Scientist: The target is an ABC-type transport auxiliary lipoprotein component domain-containing protein from Gammaproteobacteria.

Target sequence: MTKLRLATFSSLATLLLWASVGVAAEDIIVDFTYERNVNIGTVVPTLKLPFFQDERGMNDPNLITADYRAQNPLAEIMRDAFIMGFSKGGVEFVESGEDMQIVGTLISSELESMDRSGVPSLRLTIRTRIELKSGGRTIWENTLFGRGTVAEEEGIAAAVNASLERTVRELLRDDYFLIEVQ

Starting binder sequence: QNDLAPESIARRERIKAYMKKKLGEYAADPEARELIRLIDAVRTNAQLEAAIPLKVQYMAKVRQ

This is the structural model for those sequences.
Amino acid sequence: MTKLRLATFSSLATLLLWASVGVAAEDIIVDFTYERNVNIGTVVPTLKLPFFQDERGMNDPNLITADYRAQNPLAEIMRDAFIMGFSKGGVEFVESGEDMQIVGTLISSELESMDRSGVPSLRLTIRTRIELKSGGRTIWENTLFGRGTVAEEEGIAAAVNASLERTVRELLRDDYFLIEVQ
Amino acid sequence: QNDLAPESIARRERIKAYMKKKLGEYAADPEARELIRLIDAVRTNAQLEAAIPLKVQYMAKVRQ
Repeated sequence: MTKLRLATFSSLATLLLWASVGVAAEDIIVDFTYERNVNIGTVVPTLKLPFFQDERGMNDPNLITADYRAQNPLAEIMRDAFIMGFSKGGVEFVESGEDMQIVGTLISSELESMDRSGVPSLRLTIRTRIELKSGGRTIWENTLFGRGTVAEEEGIAAAVNASLERTVRELLRDDYFLIEVQ
Repeated sequence: QNDLAPESIARRERIKAYMKKKLGEYAADPEARELIRLIDAVRTNAQLEAAIPLKVQYMAKVRQ
């Protein structure tokens, strides 16, 4: 009887502990806009951009890292970032009617704290595999290394935006991608 | 757009090497060897831009 009541109380305390342990990722809002000049509209044709895959091994696709959770899946946020970057360059994606497509896969997302020239800083690195496909075959592939470093006081959403911008920029400036996509 | 600028030359040579490497997998084909020769002769950005579609069209054909 006493052990059962202690077990019941312990189960309730465990549930409360899980609730208060909600060392659950902090909720953040990622509101990204691609702002750099883009010059790809004369060489990049209309193509598809299927939903991105997430191979990071996280149980919650909205996690940026274990400590931070976005309002949408990171794979969707990244896909939207590519849509914005290509749109800035005069290229719009279509849902069908084209053979060629870009397939994105999130590989990892890692956050580190560091001191950069005396400034406490956050560095978020998102690794994204990009495959250019034609006729069902991968004709070009690269893993983009989207490293975004910001002062810690700017917050994690700023680090995410920096990482997204770097990732998109690396593709849009890749000479070999721009050759193969023609 | 300065064809003689060192950074322009370096970029052009990287792209030429890339295209020749891809075509090199088909070096038994006389058409591929001729494209490699054409690409090797590229000296300007305009020539490079003209060569790119030829490489892309060849690769699309041989991948079928």

Colleague: All the structures and binding effects here are computed predictions, not measurements.

Scientist: The first variant makes Arg14→Ala in the binder's helix 1 and Val56→Ala in helix 3. Arg14 forms a salt bridge with target Asp175, while Val56 grazes target Ile179 and Gln182. What happens?

Colleague: The rank is essentially unchanged, so the starting design remains the incumbent, the best so far. Ala14 just brushes target Tyr176, and Ala56 target Gln182. The lost bridge may be dispensable, or offset by a new one between binder Arg63 and target Glu180.

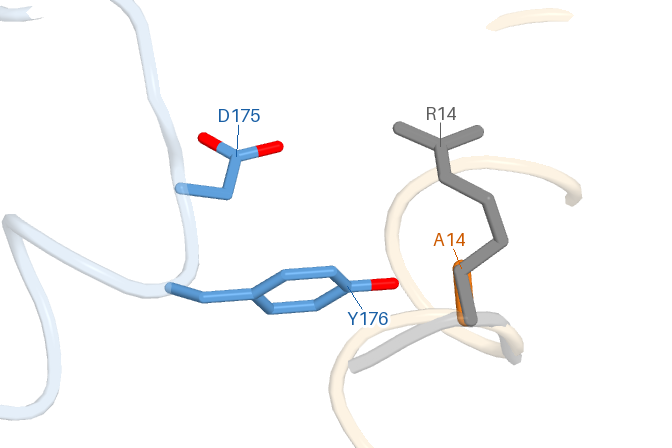
Arg14→Ala near target Asp175 and Tyr176, with the old side chain gray, the new one orange and target residues blue. Throughout, dashed lines are the polar contacts of just the one model drawn; the text goes by what most predictions agree on, which may be fewer bonds.

Scientist: What about Arg11→Val with Arg63→Leu? Arg11, in helix 1, lies against target Asp175 and forms a salt bridge with it. Arg63, in helix 3, rests on target Ile139.

Colleague: That ranks far lower, and the binder cannot be placed reliably. Valine cannot pair with aspartate, and leucine lacks arginine's reach, so either substitution could be responsible.

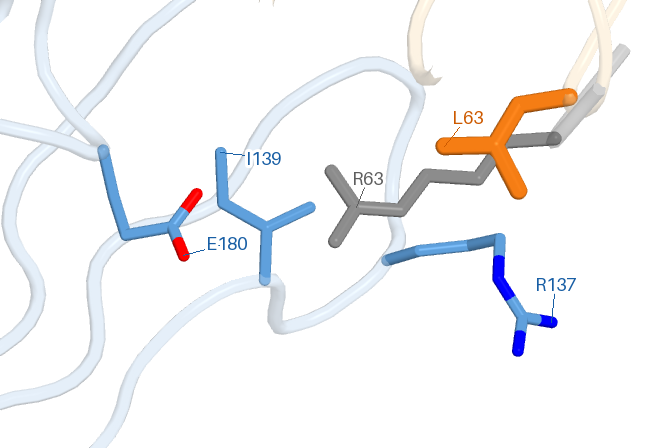
Arg63→Leu overlaid on the incumbent's pose, with target Arg137, Ile139 and Glu180.

Scientist: Next come Tyr18→His and Arg63→Ile. Tyr18, in helix 1, sits against target Tyr176 and Glu180 and hydrogen-bonds to the glutamate. Arg63 is the contact with target Ile139.

Colleague: The pair is predicted to destabilize the complex greatly, leaving no dependable binding mode. Histidine's smaller ring may cover less surface, and isoleucine may be too short, but their effects cannot be separated.

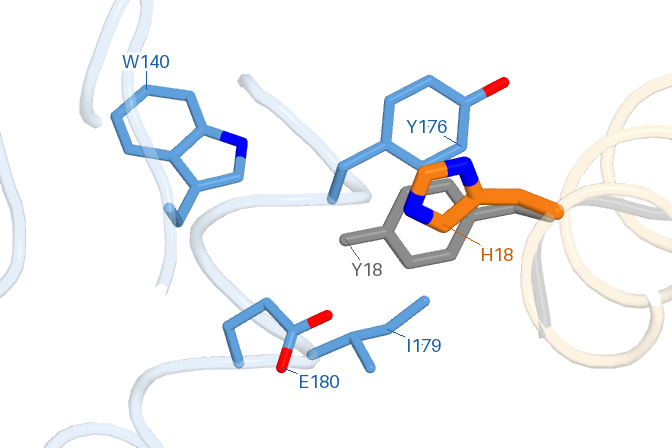
Tyr18→His overlaid on the incumbent's pose, with target Trp140, Tyr176, Ile179 and Glu180.

Scientist: And Arg11→His with Ile52→Met? Arg11 pairs with target Asp175, and Ile52, in helix 3, leans on target Ile179.

Colleague: This variant falls far below the incumbent, with its position unresolved. Histidine is short and mostly neutral, a poor stand-in for arginine beside an acid. Methionine stays hydrophobic, but trades a compact branched shape for a flexible chain, which may also matter.

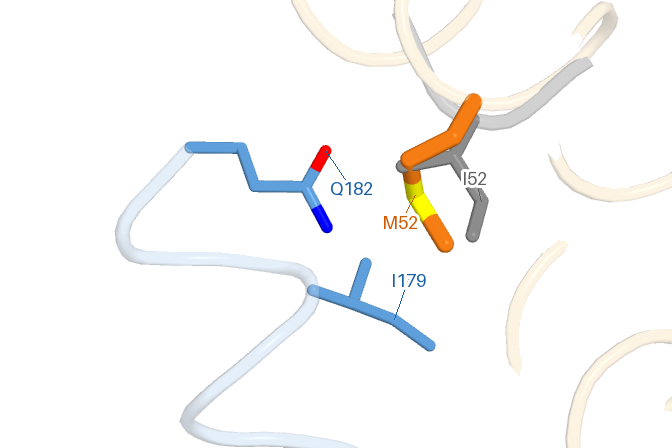
Ile52→Met overlaid on the incumbent's pose, with target Ile179 and Gln182.

Scientist: Suppose Tyr18→Val accompanies Ile52→Trp. The tyrosine contacts target Tyr176 and Glu180, and the isoleucine target Ile179.

Colleague: The prediction is a large destabilization, with no trustworthy arrangement of the chains. Valine supplies neither a ring nor a hydroxyl, while tryptophan might crowd the space beside target Ile179.

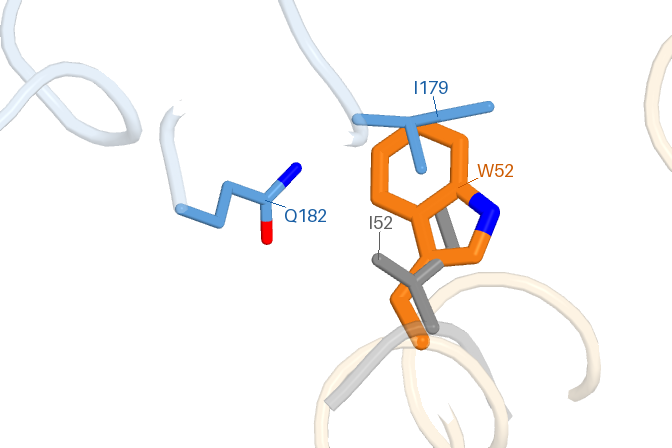
Ile52→Trp overlaid on the incumbent's pose, with target Ile179 and Gln182.

Scientist: How do Ile15→Val and Arg63→Trp fare? Ile15, in helix 1, touches target Asp175 and Ile179, and Arg63 lies on target Ile139.

Colleague: They rank lower, and the binder's placement is uncertain. Valine removes a carbon from a packing contact, and tryptophan replaces a flexible cation with a rigid ring system. Either could loosen the fit.

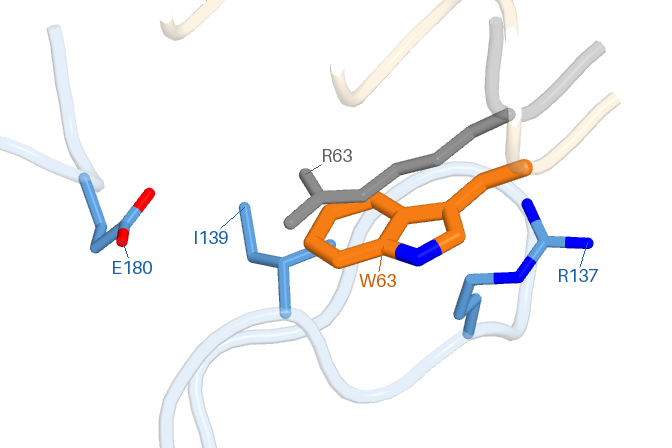
Arg63→Trp with target Arg137, Ile139 and Glu180.

Scientist: Now take Lys22→Arg in helix 1 and Lys55→Tyr in helix 3. Lys22 hardly reaches target Glu180, whereas Lys55 forms a salt bridge with it.

Colleague: Together they are predicted to stabilize the complex, and this variant becomes the incumbent. Arg22 forms a salt bridge with target Glu180 and hydrogen-bonds to the backbone of target Ile139. Tyr55 lies against target Ile179 and Glu180, hydrogen-bonding to the latter. Binder Arg14 loses its bridge to target Asp175.

The glutamate thus keeps a positive partner while gaining a hydrogen-bonding ring. Arginine's broad tip can serve two acceptors at once, and tyrosine covers nonpolar surface, so both may contribute.

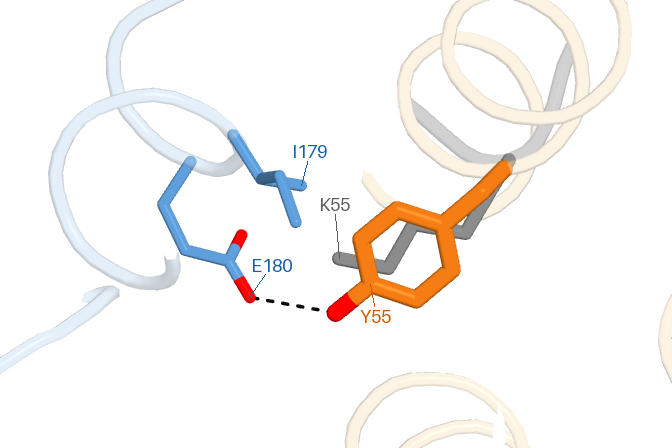
Lys55→Tyr with target Ile179 and Glu180.

Scientist: On that new incumbent, what do Tyr18→Thr and Ile52→Leu do? Tyr18 still engages target Tyr176 and Glu180, and Ile52 target Ile179.

Colleague: The rank drops steeply, and no credible pose emerges. Threonine has a hydroxyl, but probably holds it too near the backbone to reach the glutamate. Leucine's different branching could matter too, though this pair cannot show that.

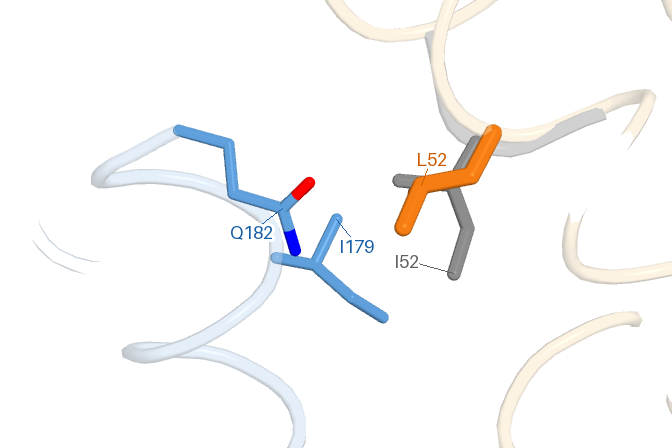
Ile52→Leu overlaid on the incumbent's pose, with target Ile179 and Gln182.

Scientist: Consider Arg22→Glu with Arg63→Lys. Arg22 links target Glu180 and the Ile139 backbone. Arg63 rests on target Ile139 and now has a backbone hydrogen bond with target Arg137.

Colleague: These are predicted to destabilize the complex severely, and the docking is unreliable. A glutamate at 22 would probably repel target Glu180, and it cannot donate the hydrogen bond. Lysine keeps the charge at 63, but may not reproduce arginine's packing.

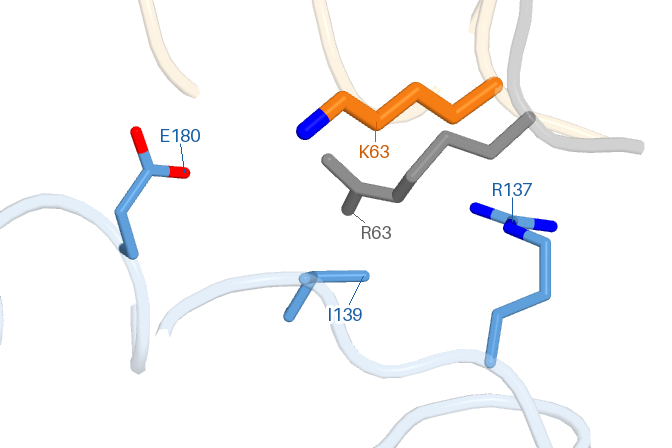
Arg63→Lys with target Arg137, Ile139 and Glu180.

Scientist: What of Arg14→Tyr and Arg63→Gln? Arg14 now only skims target Asp175 and Tyr176, while Arg63 contacts target Arg137 and Ile139.

Colleague: That variant ranks much lower, without a well-defined complex. Glutamine is shorter than arginine and uncharged, so it may lose hold of the target's strand. A bulky ring at 14 could also interfere.

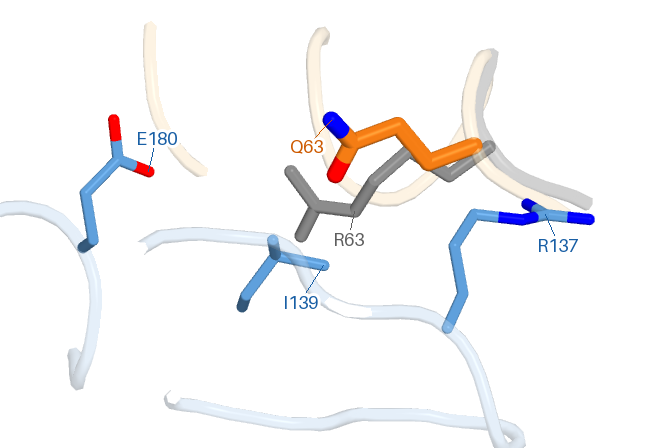
Arg63→Gln overlaid on the incumbent's pose, with target Arg137, Ile139 and Glu180.

Scientist: And Arg14→Gly with Tyr18→Lys? The arginine has its light contacts with target Asp175 and Tyr176, and the tyrosine its packing and hydrogen bond at target Tyr176 and Glu180.

Colleague: A large loss of stability is predicted, with no convincing placement. Lysine could in principle pair with the glutamate, but offers no flat ring for packing. Glycine may also weaken helix 1.

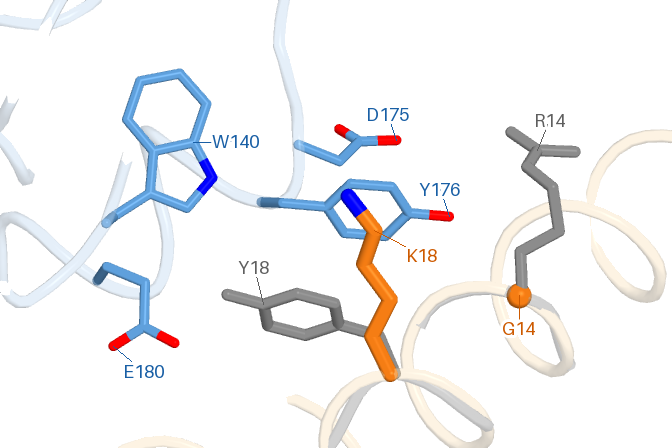
Tyr18→Lys and Arg14→Gly overlaid on the incumbent's pose, with target Trp140, Asp175, Tyr176 and Glu180.

Scientist: Next are Arg14→Lys and Met19→Leu, both in helix 1. Arg14 skims target Asp175 and Tyr176, and Met19 has no consistent contact with the target.

Colleague: This variant ranks far higher and takes over as the incumbent. Leu19 settles against target Ile179, while binder Ile15 loses its contact there. Lys14 only brushes target Tyr176. Leucine suits a helix and is less flexible than methionine, so firmer hydrophobic packing is a plausible reason, although neither substitution appears alone.

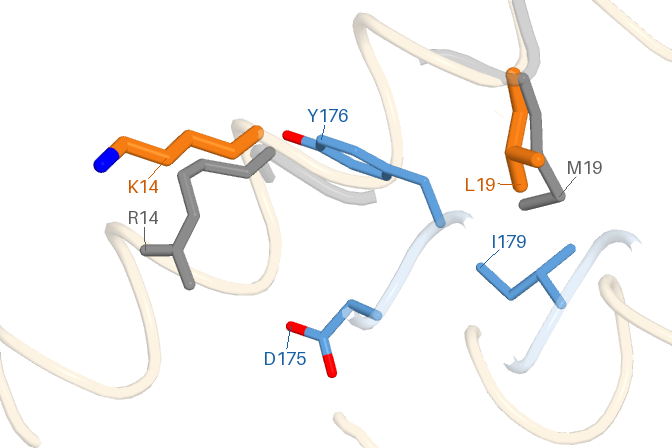
Arg14→Lys and Met19→Leu with target Asp175, Tyr176 and Ile179.

Scientist: From there, how about Tyr55→Phe and Arg63→Lys? Tyr55 covers target Ile179 and Glu180 and hydrogen-bonds to the glutamate. Arg63 now lies along target Arg137 and Ile139, keeps its backbone hydrogen bond, and forms a salt bridge with target Glu180.

Colleague: Those are predicted to destabilize the complex sharply. Phe55 retains only the contact with target Ile179, and Lys63 only the backbone hydrogen bond with target Arg137. Binder Arg22 also loses its bond to the target Ile139 backbone. Though both substitutions look conservative, target Glu180 loses two partners, suggesting that a ring and a positive charge are not enough without the right polar groups.

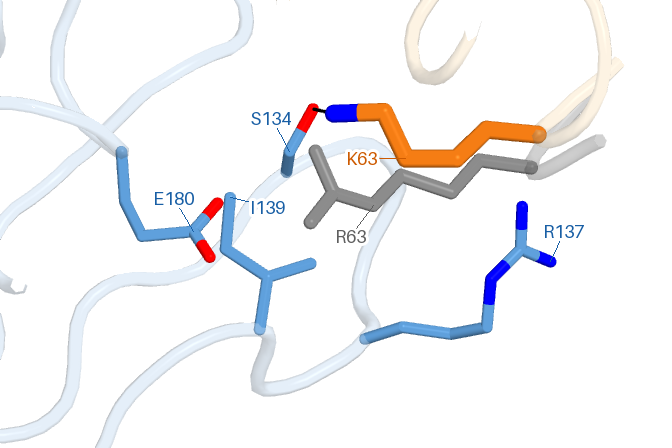
Arg63→Lys with target Ser134, Arg137, Ile139 and Glu180.

Scientist: What follows from Tyr18→His with Tyr26→Gln? Tyr18 contacts target Tyr176 and Glu180, while Tyr26, further along helix 1, makes no lasting target contact.

Colleague: The variant ranks far lower. His18 still touches target Tyr176 and hydrogen-bonds to target Glu180, but no longer packs against that glutamate. Gln26 stays clear of the target. The hydrogen bond alone may not suffice, though so small a contact change doesn't fully explain the drop, and Tyr26 might support the binder's fold.

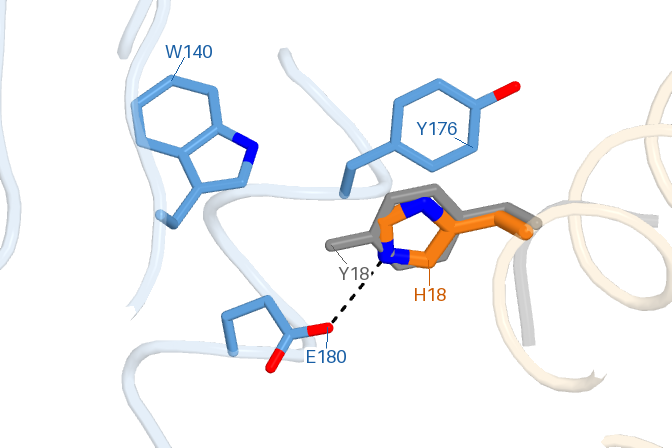
Tyr18→His with target Trp140, Tyr176 and Glu180.

Scientist: Then take Arg22→Phe and Arg63→Asp. Both arginines form salt bridges with target Glu180 and touch target Ile139, and Arg63 also contacts target Arg137.

Colleague: The complex is predicted to be much less stable, and its geometry is undetermined. Phenylalanine cannot make Arg22's polar bonds, and aspartate brings like charge toward the glutamate, which would lose both of its salt bridges.

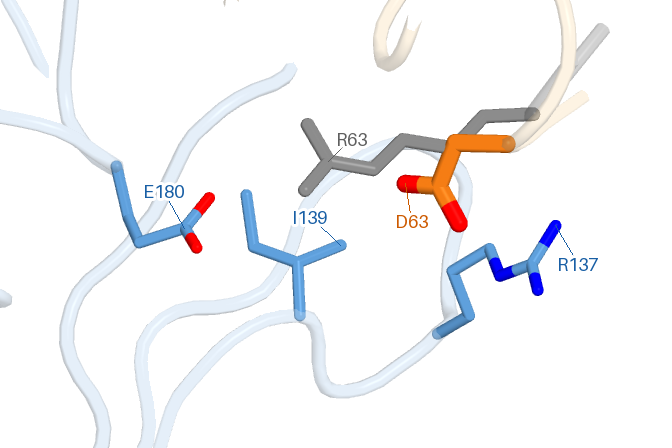
Arg63→Asp overlaid on the incumbent's pose, with target Arg137, Ile139 and Glu180.

Scientist: How does Arg22→Glu do alongside Tyr55→His? Arg22 bonds to target Glu180 and the Ile139 backbone, and Tyr55 spans target Ile179 and Glu180.

Colleague: It lands far below the incumbent, with no reliable pose. Charge repulsion at 22 is again a likely contributor, and histidine may be too small to both cover the isoleucine and reach the glutamate.

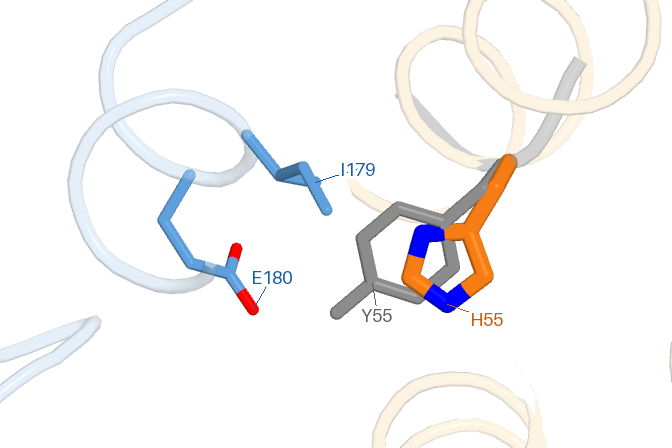
Tyr55→His overlaid on the incumbent's pose, with target Ile179 and Glu180.

Scientist: What about Leu4→Asn and Arg11→Ser? Leu4 sits in a loop without steady target contact. Arg11 has its packing and salt bridge with target Asp175.

Colleague: This one ranks lower. Asn4 makes no steady contact either, and Ser11 scarcely reaches target Asp175. Losing the long, charged side chain is the likelier cause, though an indirect effect from position 4 remains possible.

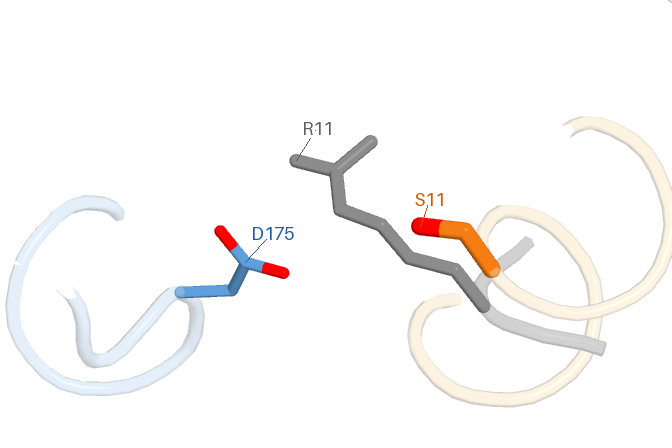
Arg11→Ser with target Asp175.

Scientist: And Tyr18→Thr with Arg22→Lys? Both original residues bond to target Glu180, with Tyr18 also touching target Tyr176 and Arg22 the target Ile139 backbone.

Colleague: They are predicted to destabilize the complex heavily, leaving the binder without a clear position. Threonine gives up the ring's reach and surface, and the earlier lysine at 22 hardly touched the glutamate, so both may weaken the same site.

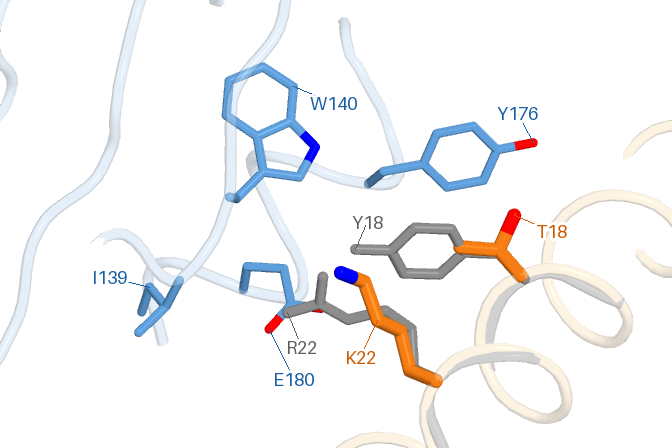
Tyr18→Thr and Arg22→Lys overlaid on the incumbent's pose, with target Ile139, Trp140, Tyr176 and Glu180.

Scientist: Which design is best overall?

Colleague: The one carrying Arg14→Lys, Met19→Leu, Lys22→Arg and Lys55→Tyr. It ranks far higher than the start, and its interface is predicted with confidence.

Final binder sequence: QNDLAPESIARREKIKAYLKKRLGEYAADPEARELIRLIDAVRTNAQLEAAIPLYVQYMAKVRQ

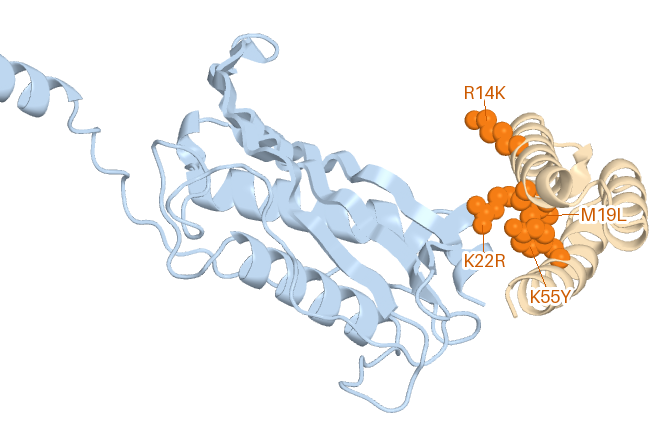
The whole final complex, with the target pale blue, the binder pale orange and side chains that differ from the start as orange spheres.

Scientist: So what does this target want from a binder?

Colleague: The predictions favor surrounding target Glu180 with four binder side chains. Tyrosines at 18 and 55 supply both packing and hydrogen bonds, and also cover target Tyr176 and Ile179, respectively. Arginines at 22 and 63 supply salt bridges and reach the target's strand around Ile139.

Next to that polar cluster, they favor aliphatic side chains on target Ile179, from binder Leu19 and Ile52, with binder Val56 against target Gln182. Target Asp175 suits a long cation at binder position 11, with Ile15 packing alongside. Binder position 14 seems more tolerant, since alanine and lysine both appear in variants that hold or gain rank.

The predictions argue against acids at 22 or 63, smaller residues at 18 and loss of the arginine at 11. Even phenylalanine at 55 together with lysine at 63 ranks far lower. Because every substitution comes paired with another, these preferences are inferred for each position, and the clearest pattern is that side chains near target Glu180 should both pack and bond.